User: The target is an aminotransferase from Actinomycetes, possibly just one domain of it.

Target sequence: MIEIDSRGSKCPQPIIDLAQGLLRNPAEVEFRLLSDDVATWSDLTAWSRMTGHQVTASTPATFLIRRVRN

Starting antibody Fv: VH: QVQLVQSGAEVKKPGSSVKVSCKASGYNFNLSVFNWVRQAPGQGLEWIGQIVNFINRTNYNAKFQGRVTITVDKSTTTAYMELSSLRSEDTAVYFCAGLGLEDEEYDNYYWGQGTTVTVSS VL: DIQMTQSPSSLSASVGDRVTITCKASQDIRNKLAWYQQKPGKAPKFLIYYGNRLDWGVPDRFSGSGSGTDFTLTISSLQPEDFATYFCQQSRSNSLTFGQGTKLEIK

Predicted structure:
């Protein structure tokens, strides 16, 4: 599992950080995003629908991402 | 390949408006972020604002709030920046810079070639 | 607003020299710093992201270091094509802020 720390950053930066994390770690399937921006869950949900990757809110400021390959 | 092609140079009078276009190709336009940046002669780079296509949100530099409008046309994969109430200080090269958010796209900003806007009486 | 201050504003160097350029942020930006190269009449070219990671195709003579507020770009052995203006840029906030630039000239 790769951890991506985007705390203190505002939208869209947490989603940018996540997307770059996926690109730079092509063998990894599971990612944890740390983000305290209030917009992050809504942005992740939109990103998830467009990419097909799975996202889950775990605890406040913690999000789990599972890469889905086609 | 990713390409960003901007509209041609413009000469404008003070008080008028300019609308610069940035035609994108070679990546998922709808899952992207577009920034607009300008550079006055002999000066550094100044961020104007952005549009986040996948959530249709704009963010503007407070310096330009009220004078700038950033939009997209998804059917032509083109981003626009319109700056109103032009002054001589707005003379600059205006750049668009796009970033794709798919995990298999190139993770850099791609830059347009720049559009020179000259504001003079 | 996060302000980015570069130093020096210009410098002269010879081919083969080791060159360092610094960038200071007005507040903690962690590793959210990028470096760009710009040649006259051209758009900026991305070099380094997240403080120290080279973009695809950027020569190994370029390196970045630092975190928090103090960052450095180093060119280990200057080549003729490296004479350009260099900008740092923060992406911690949704507003992208650039340093004022450092012009690197041939001595």
């Amino acid at each position: 599992m790769i951890e991506i720390d985007s705390r203190g950053s505002k939208c869209p930066q947490p989603i940018i950080d996540l997307a770059q994390g996926l690109l730079r770690n092509p063998a990894e399937v599971e990612f944890r995003l740390l983000s305290d921006d209030v917009a992050t869950w809504s942005d992740l949900t939109a990103w998830s629908r467009m990419t097909g990757h799975q996202v889950t809110a775990s605890t406040p400021a913690t999000f789990l991402i599972r890469r889905v390959r086609n | 390949q990713v390409q960003l092609v901007q509209s041609g140079a413009e000469v404008k009078k003070p008080g008028s408006s300019v609308k610069v276009s940035c035609k994108a190709s070679g990546y998922n336009f709808n899952l992207s972020v577009f920034n607009w940046v300008r550079q006055a002669p002999g000066q550094g780079l100044e961020w104007i604002g952005q549009i986040v296509n996948f959530i249709n949100r704009t963010n503007y530099n407070a310096k330009f709030q009220g004078r700038v409008t950033i939009t997209v046309d998804k059917s032509t994969t083109t981003a626009y920046m319109e700056l109103s109430s032009l002054r001589s200080e707005d003379t600059a090269v205006y750049f668009c810079a796009g970033l794709g958010l798919e995990d298999e796209e190139y993770d850099n900003y791609y830059w347009g070639q720049g559009t020179t806007v000259t504001v003079s009486s | 607003d996060i302000q980015m201050t570069q130093s020096p504003s210009s410098l002269s160097a010879s081919v083969g020299d080791r060159v360092t350029i610094t960038c200071k942020a007005s507040q903690d930006i962690r590793n959210k710093l990028a470096w760009y190269q710009q040649k006259p009449g051209k758009a900026p070219k991305f070099l380094i992201y997240y403080g120290n990671r080279l973009d695809w195709g950027v020569p190994d003579r370029f390196s970045g270091s630092g975190s928090g507020t103090d960052f450095t770009l180093t060119i280990s052995s200057l080549q003729p094509e490296d004479f350009a203006t260099y900008f740092c840029q923060q992406s911690r906030s949704n507003s992208l802020t650039f340093g004022q630039g450092t012009k690197l000239e041939i001595k």

Model: All structures here, and every gain, loss or lack of change in binding, are computed rather than measured.

User: Numbering each chain sequentially, what does heavy-chain F54->D + D107->N do?

Model: Predicted binding is greatly reduced. In the starting design, F54 of CDR-H2 rests against target I15, D43, A46 and W47, while D107 of CDR-H3 forms a salt bridge with target R24. The mutant cannot be placed reliably, so its contacts are unknown. A carboxylate probably suits that largely hydrophobic patch poorly, especially beside D43, but either mutation could contribute.

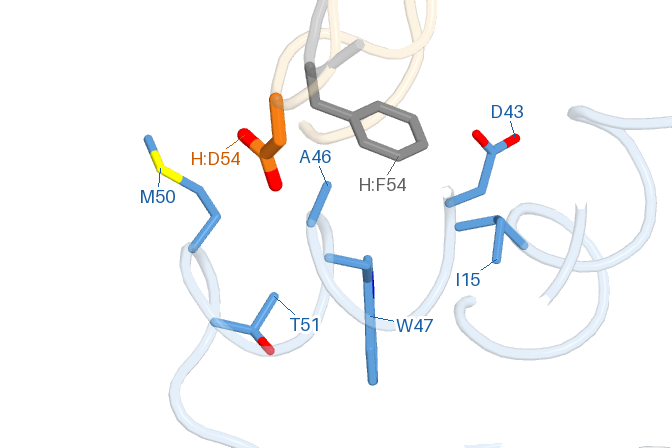
Heavy-chain F54->D near target I15, D43, A46 and W47, with the old side chain gray, the new one orange and target residues blue. Only one of the repeated predictions is pictured each time, with dashes for its possible hydrogen bonds; the description keeps to bonds found in a majority of the models.

User: What about heavy-chain Q50->V + light-chain R30->I + K32->H?

Model: Predicted affinity decreases. Heavy-chain position 50 loses touch with target P12. In CDR-L1, R30 and K32 give up salt bridges to target D5 and D17; I30 only grazes D5, and H32 hydrogen-bonds to its backbone. These acidic residues plausibly need well-placed polar partners, though the mutations cannot be judged separately.

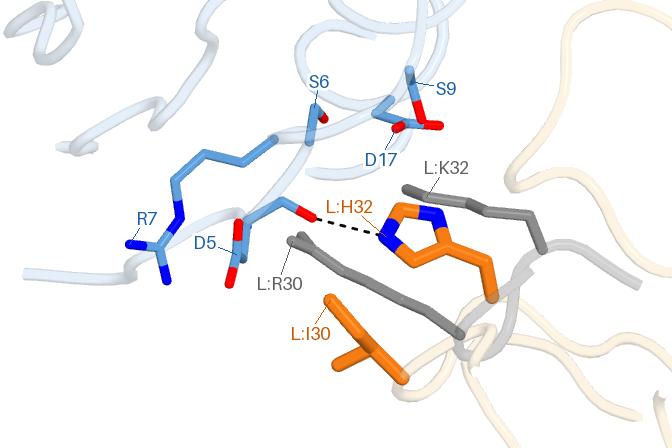
Light-chain R30->I + K32->H beside target D5, R7 and D17.

User: And heavy-chain V52->Y + F54->Y?

Model: The pair is predicted to destabilize the complex. Y52 keeps target P12 and reaches D43, but Y54 lies against A46 and M50, without the phenylalanine's contacts to I15, D43 and W47. The added bulk may push the ring out of place.

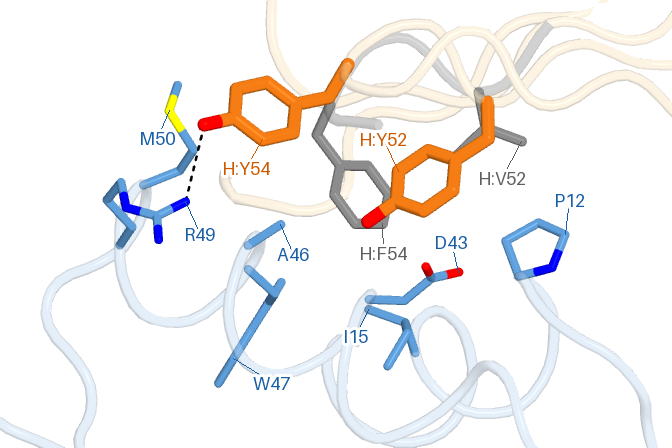
Heavy-chain V52->Y + F54->Y with target P12, D43, A46, W47 and M50.

User: How does heavy-chain L101->E fare?

Model: Predicted binding is essentially unchanged. The CDR-H3 leucine sits against target I16 and A19, whereas glutamate just brushes L23. The pose shifts, bringing heavy-chain V52 to I16 and F54 to A19, which may compensate. The starting design remains the working design.

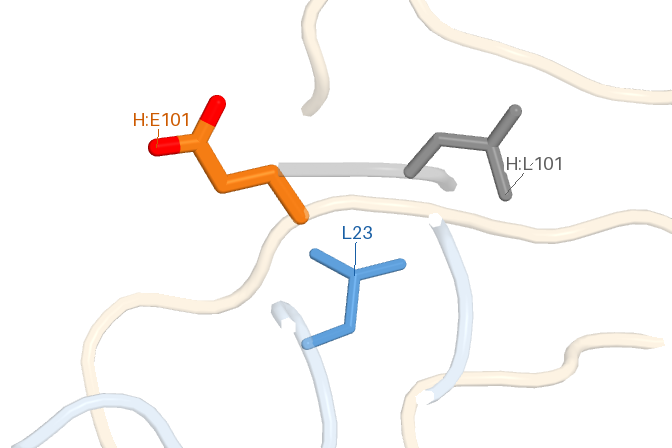
Heavy-chain L101->E near target L23, with the old binder overlaid on the new pose.

User: What happens with heavy-chain L101->V + E105->D?

Model: Predicted affinity is lower. The shorter valine loses target I16 and hardly reaches A19, while position 105 stays at the edge of L23. Light-chain Y50 also loses its hydrogen bond to target Q20. Since glutamate is tolerated at 101, losing leucine is an incomplete explanation; the lack of a compensating shift, or D105, may matter.

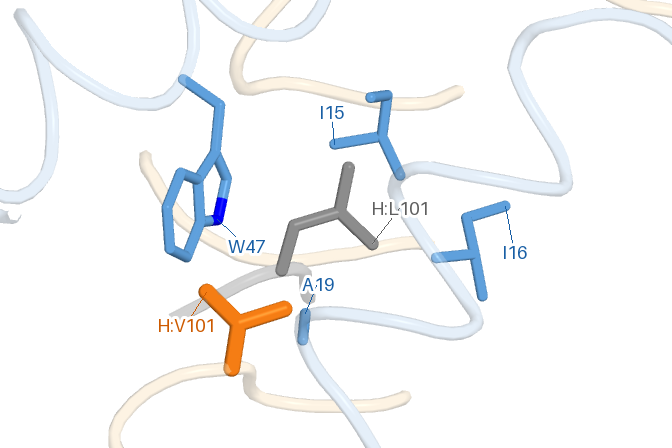
Heavy-chain L101->V near target I16 and A19.

User: What does light-chain K32->Y do?

Model: Predicted binding is improved, and this becomes the working design. The lysine offers a salt bridge to target D17. Tyrosine hydrogen-bonds to D17 and S9 and lies against both, as well as Q13. A ring tipped with a hydroxyl seems to suit this polar surface, covering more of it while still giving D17 a partner.

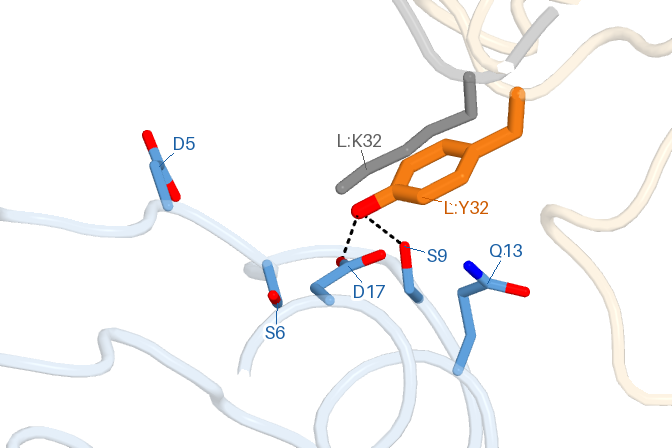
Light-chain K32->Y with target S9, Q13 and D17.

User: With Y32 in place, what about light-chain Y50->V?

Model: Predicted affinity drops. This CDR-L2 tyrosine hydrogen-bonds to target D17 and leans on D17 and Q20, while valine makes no lasting contact. CDR-L3 also loses hydrogen bonds to target Q13 and K10. Valine apparently lacks the reach and polar tip needed here.

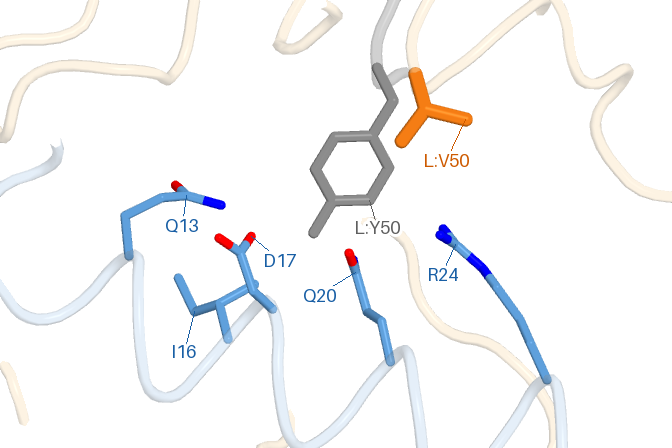
Light-chain Y50->V near target Q13, D17 and Q20.

User: And heavy-chain N30->S + F54->V + light-chain Y49->V?

Model: Predicted binding is reduced. S30 in CDR-H1 moves closer to target M50, but V54 touches only A46 and M50, leaving I15, D43 and W47. In the light-chain framework, V49 loses the tyrosine's hydrogen bond to target R24. Removing either ring could explain the decline.

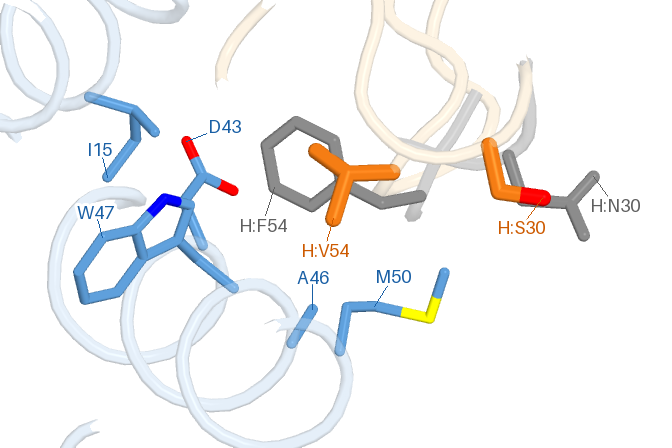
Heavy-chain N30->S + F54->V with target I15, A46, W47 and M50.

User: What comes of heavy-chain L99->G + light-chain Y50->Q?

Model: Together they are predicted to destabilize the complex. Glycine has no side chain to replace the leucine against target I16, and may loosen CDR-H3. Q50 hydrogen-bonds to target R24 but abandons D17 and Q20. That echoes the valine result, although the glycine may share responsibility.

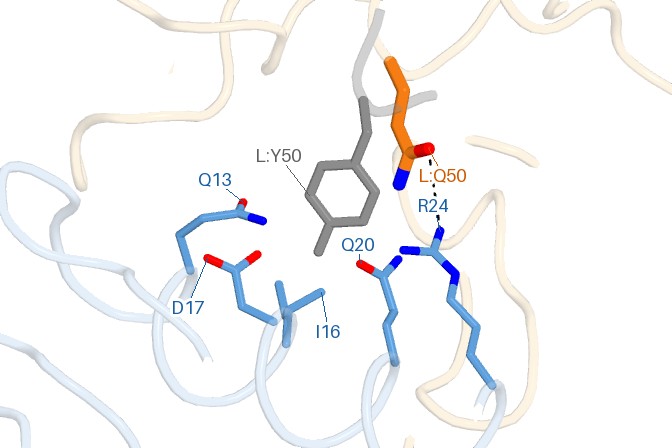
Light-chain Y50->Q near target D17, Q20 and R24.

User: What about heavy-chain D107->S alone?

Model: Predicted affinity stays about level. In the working design, D107 lies against target Q20 and L23, which serine merely skims, and light-chain Y49 loses its hydrogen bond to target R24. The aspartate looks dispensable here, hinting that F54->D is the costlier half of the first mutant.

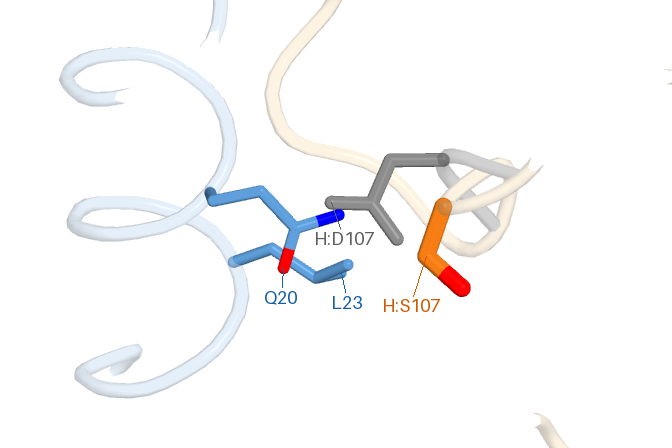
Heavy-chain D107->S beside target Q20 and L23.

User: How about heavy-chain N108->L + light-chain R53->Y?

Model: Predicted affinity increases, and both mutations join the working design. In CDR-H3, L108 meets target L23, where asparagine has no persistent contact, while heavy-chain D107 withdraws from Q20 and L23. In CDR-L2, Y53 keeps contact with target R24 without putting positive charges side by side. Hydrophobic contact and relieved repulsion could both help, but neither mutation appears alone.

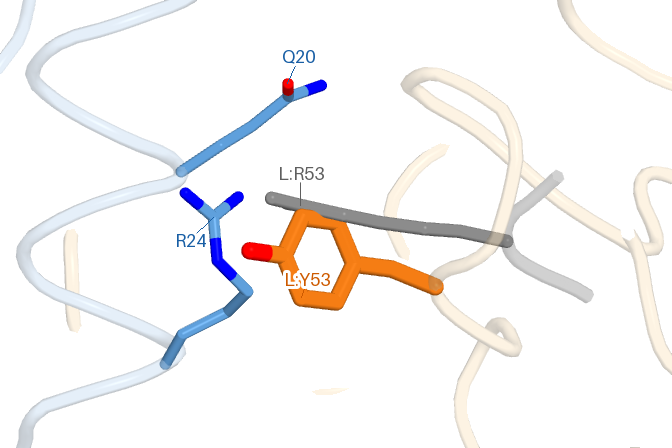
Light-chain R53->Y next to target Q20 and R24.

User: What does heavy-chain D103->P do?

Model: Predicted binding is about the same, so the working design keeps its aspartate. That CDR-H3 residue touches target L22, hydrogen-bonds to H53 and forms a salt bridge with R67. Proline nestles against L22 and W47, while heavy-chain E104 takes over the R67 bridge, in what looks like an even trade.

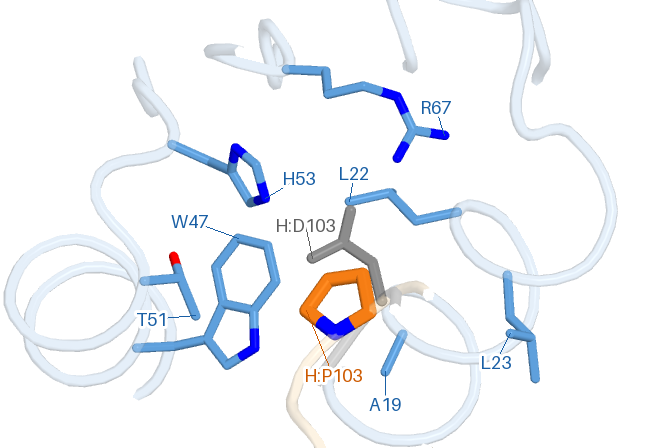
Heavy-chain D103->P among target L22, W47, H53 and R67.

User: And heavy-chain F34->V + D103->P + light-chain N52->S?

Model: This mutant is predicted to stabilize the complex and becomes the working design. P103 again trades target H53 and R67 for W47, keeping L22. Heavy-chain 34 and light-chain 52 have no sustained target contact before or after. Proline alone is neutral, so one or both probably help indirectly, but the contacts do not show how.

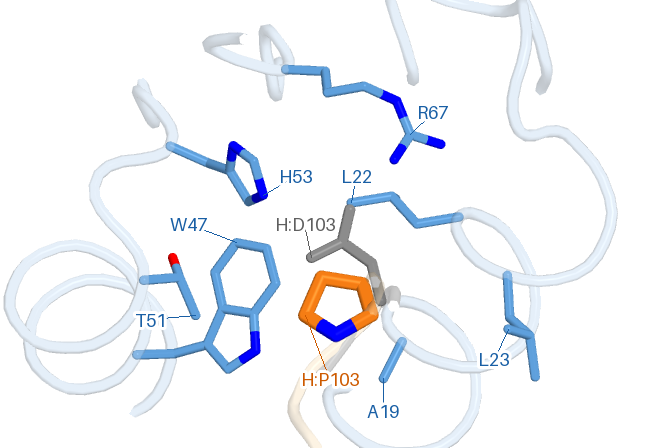
Heavy-chain D103->P in this mutant, with target L22, W47, H53 and R67.

User: What about heavy-chain V52->L + light-chain N94->Y + L96->W?

Model: Predicted affinity is lower. L52 still meets target P12, but heavy-chain V33 and Q50 lose it, and F54 loses A46. In CDR-L3, Y94 stays marginal, near target C11 and P12 instead of K10 and C11, and position 96 remains out of contact. All these side chains grow, so crowding around P12 is a plausible cause.

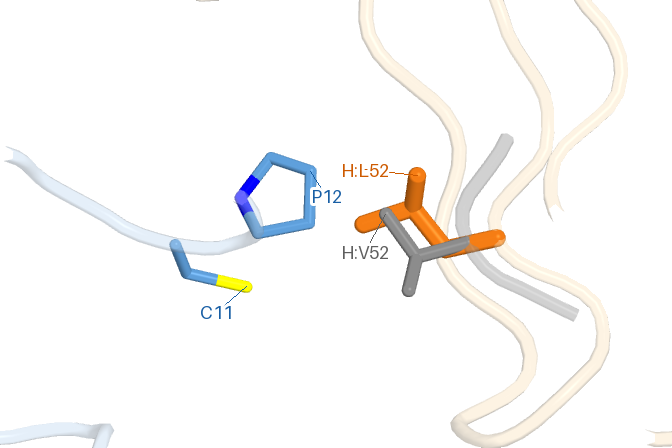
Heavy-chain V52->L beside target C11 and P12.

User: And heavy-chain N53->V?

Model: Predicted binding is effectively unchanged, and the mutation is not kept. Neither side chain at this CDR-H2 position engages the target. Neighboring F54 loses target I15, with no evident cost.

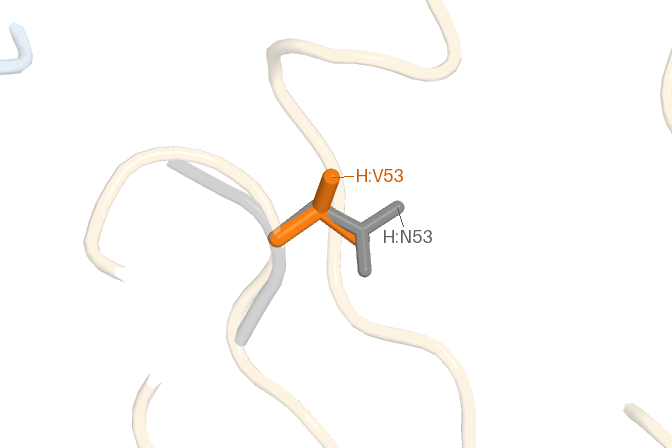
Heavy-chain N53->V, with no target residue close enough to draw.

User: Which design comes out best overall?

Model: It carries heavy-chain F34->V + D103->P + N108->L and light-chain K32->Y + N52->S + R53->Y. Its predicted affinity is much higher than the starting design's, and its interface is modelled with confidence.

Final sequence: VH: QVQLVQSGAEVKKPGSSVKVSCKASGYNFNLSVVNWVRQAPGQGLEWIGQIVNFINRTNYNAKFQGRVTITVDKSTTTAYMELSSLRSEDTAVYFCAGLGLEPEEYDLYYWGQGTTVTVSS VL: DIQMTQSPSSLSASVGDRVTITCKASQDIRNYLAWYQQKPGKAPKFLIYYGSYLDWGVPDRFSGSGSGTDFTLTISSLQPEDFATYFCQQSRSNSLTFGQGTKLEIK

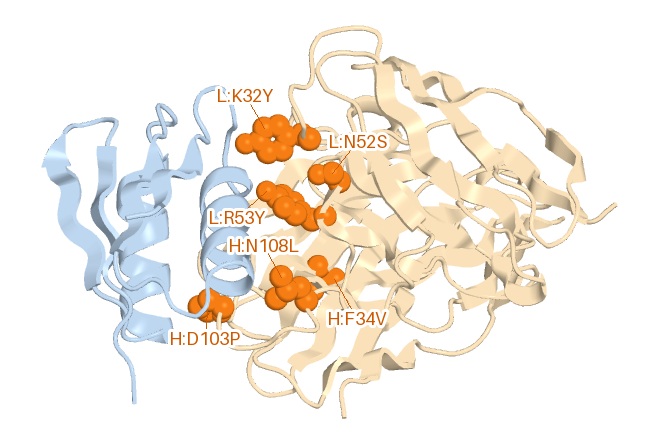
The final complex, with the target pale blue, the binder pale orange and side chains differing from the start as orange spheres.

User: What does this target want from a binder?

Model: The predictions favor hydrophobic heavy-chain side chains against its helices. F54 covers target I15, A46, W47 and M50, and every mutant replacing it fares worse, though always with other mutations present. L99 and L101 meet target I16, P103 meets L22 and W47, and L108 meets L23. Target P12 appears to prefer the compact surroundings of heavy-chain V33, Q50 and V52. Salt bridges link heavy-chain R57 to target D43, and E104 to R67.

On the light chain, the predictions favor tyrosines: Y32 at target S9, Q13 and D17, and Y49 and Y53 at R24. Y50 is also worth keeping, since both mutants lacking it fare worse, even though it is not among the final model's main contacts. Light-chain R30 and R92 supply hydrogen bonds to the target loop around R7.

The predictions argue against stripping these aromatic rings, adding bulk around target P12 and, more tentatively, putting an acid at heavy-chain 54 or a positive charge at light-chain 53. Heavy-chain 53, 103 and 107 tolerate the single substitutions tried, as does 101 when glutamate comes with a shifted pose.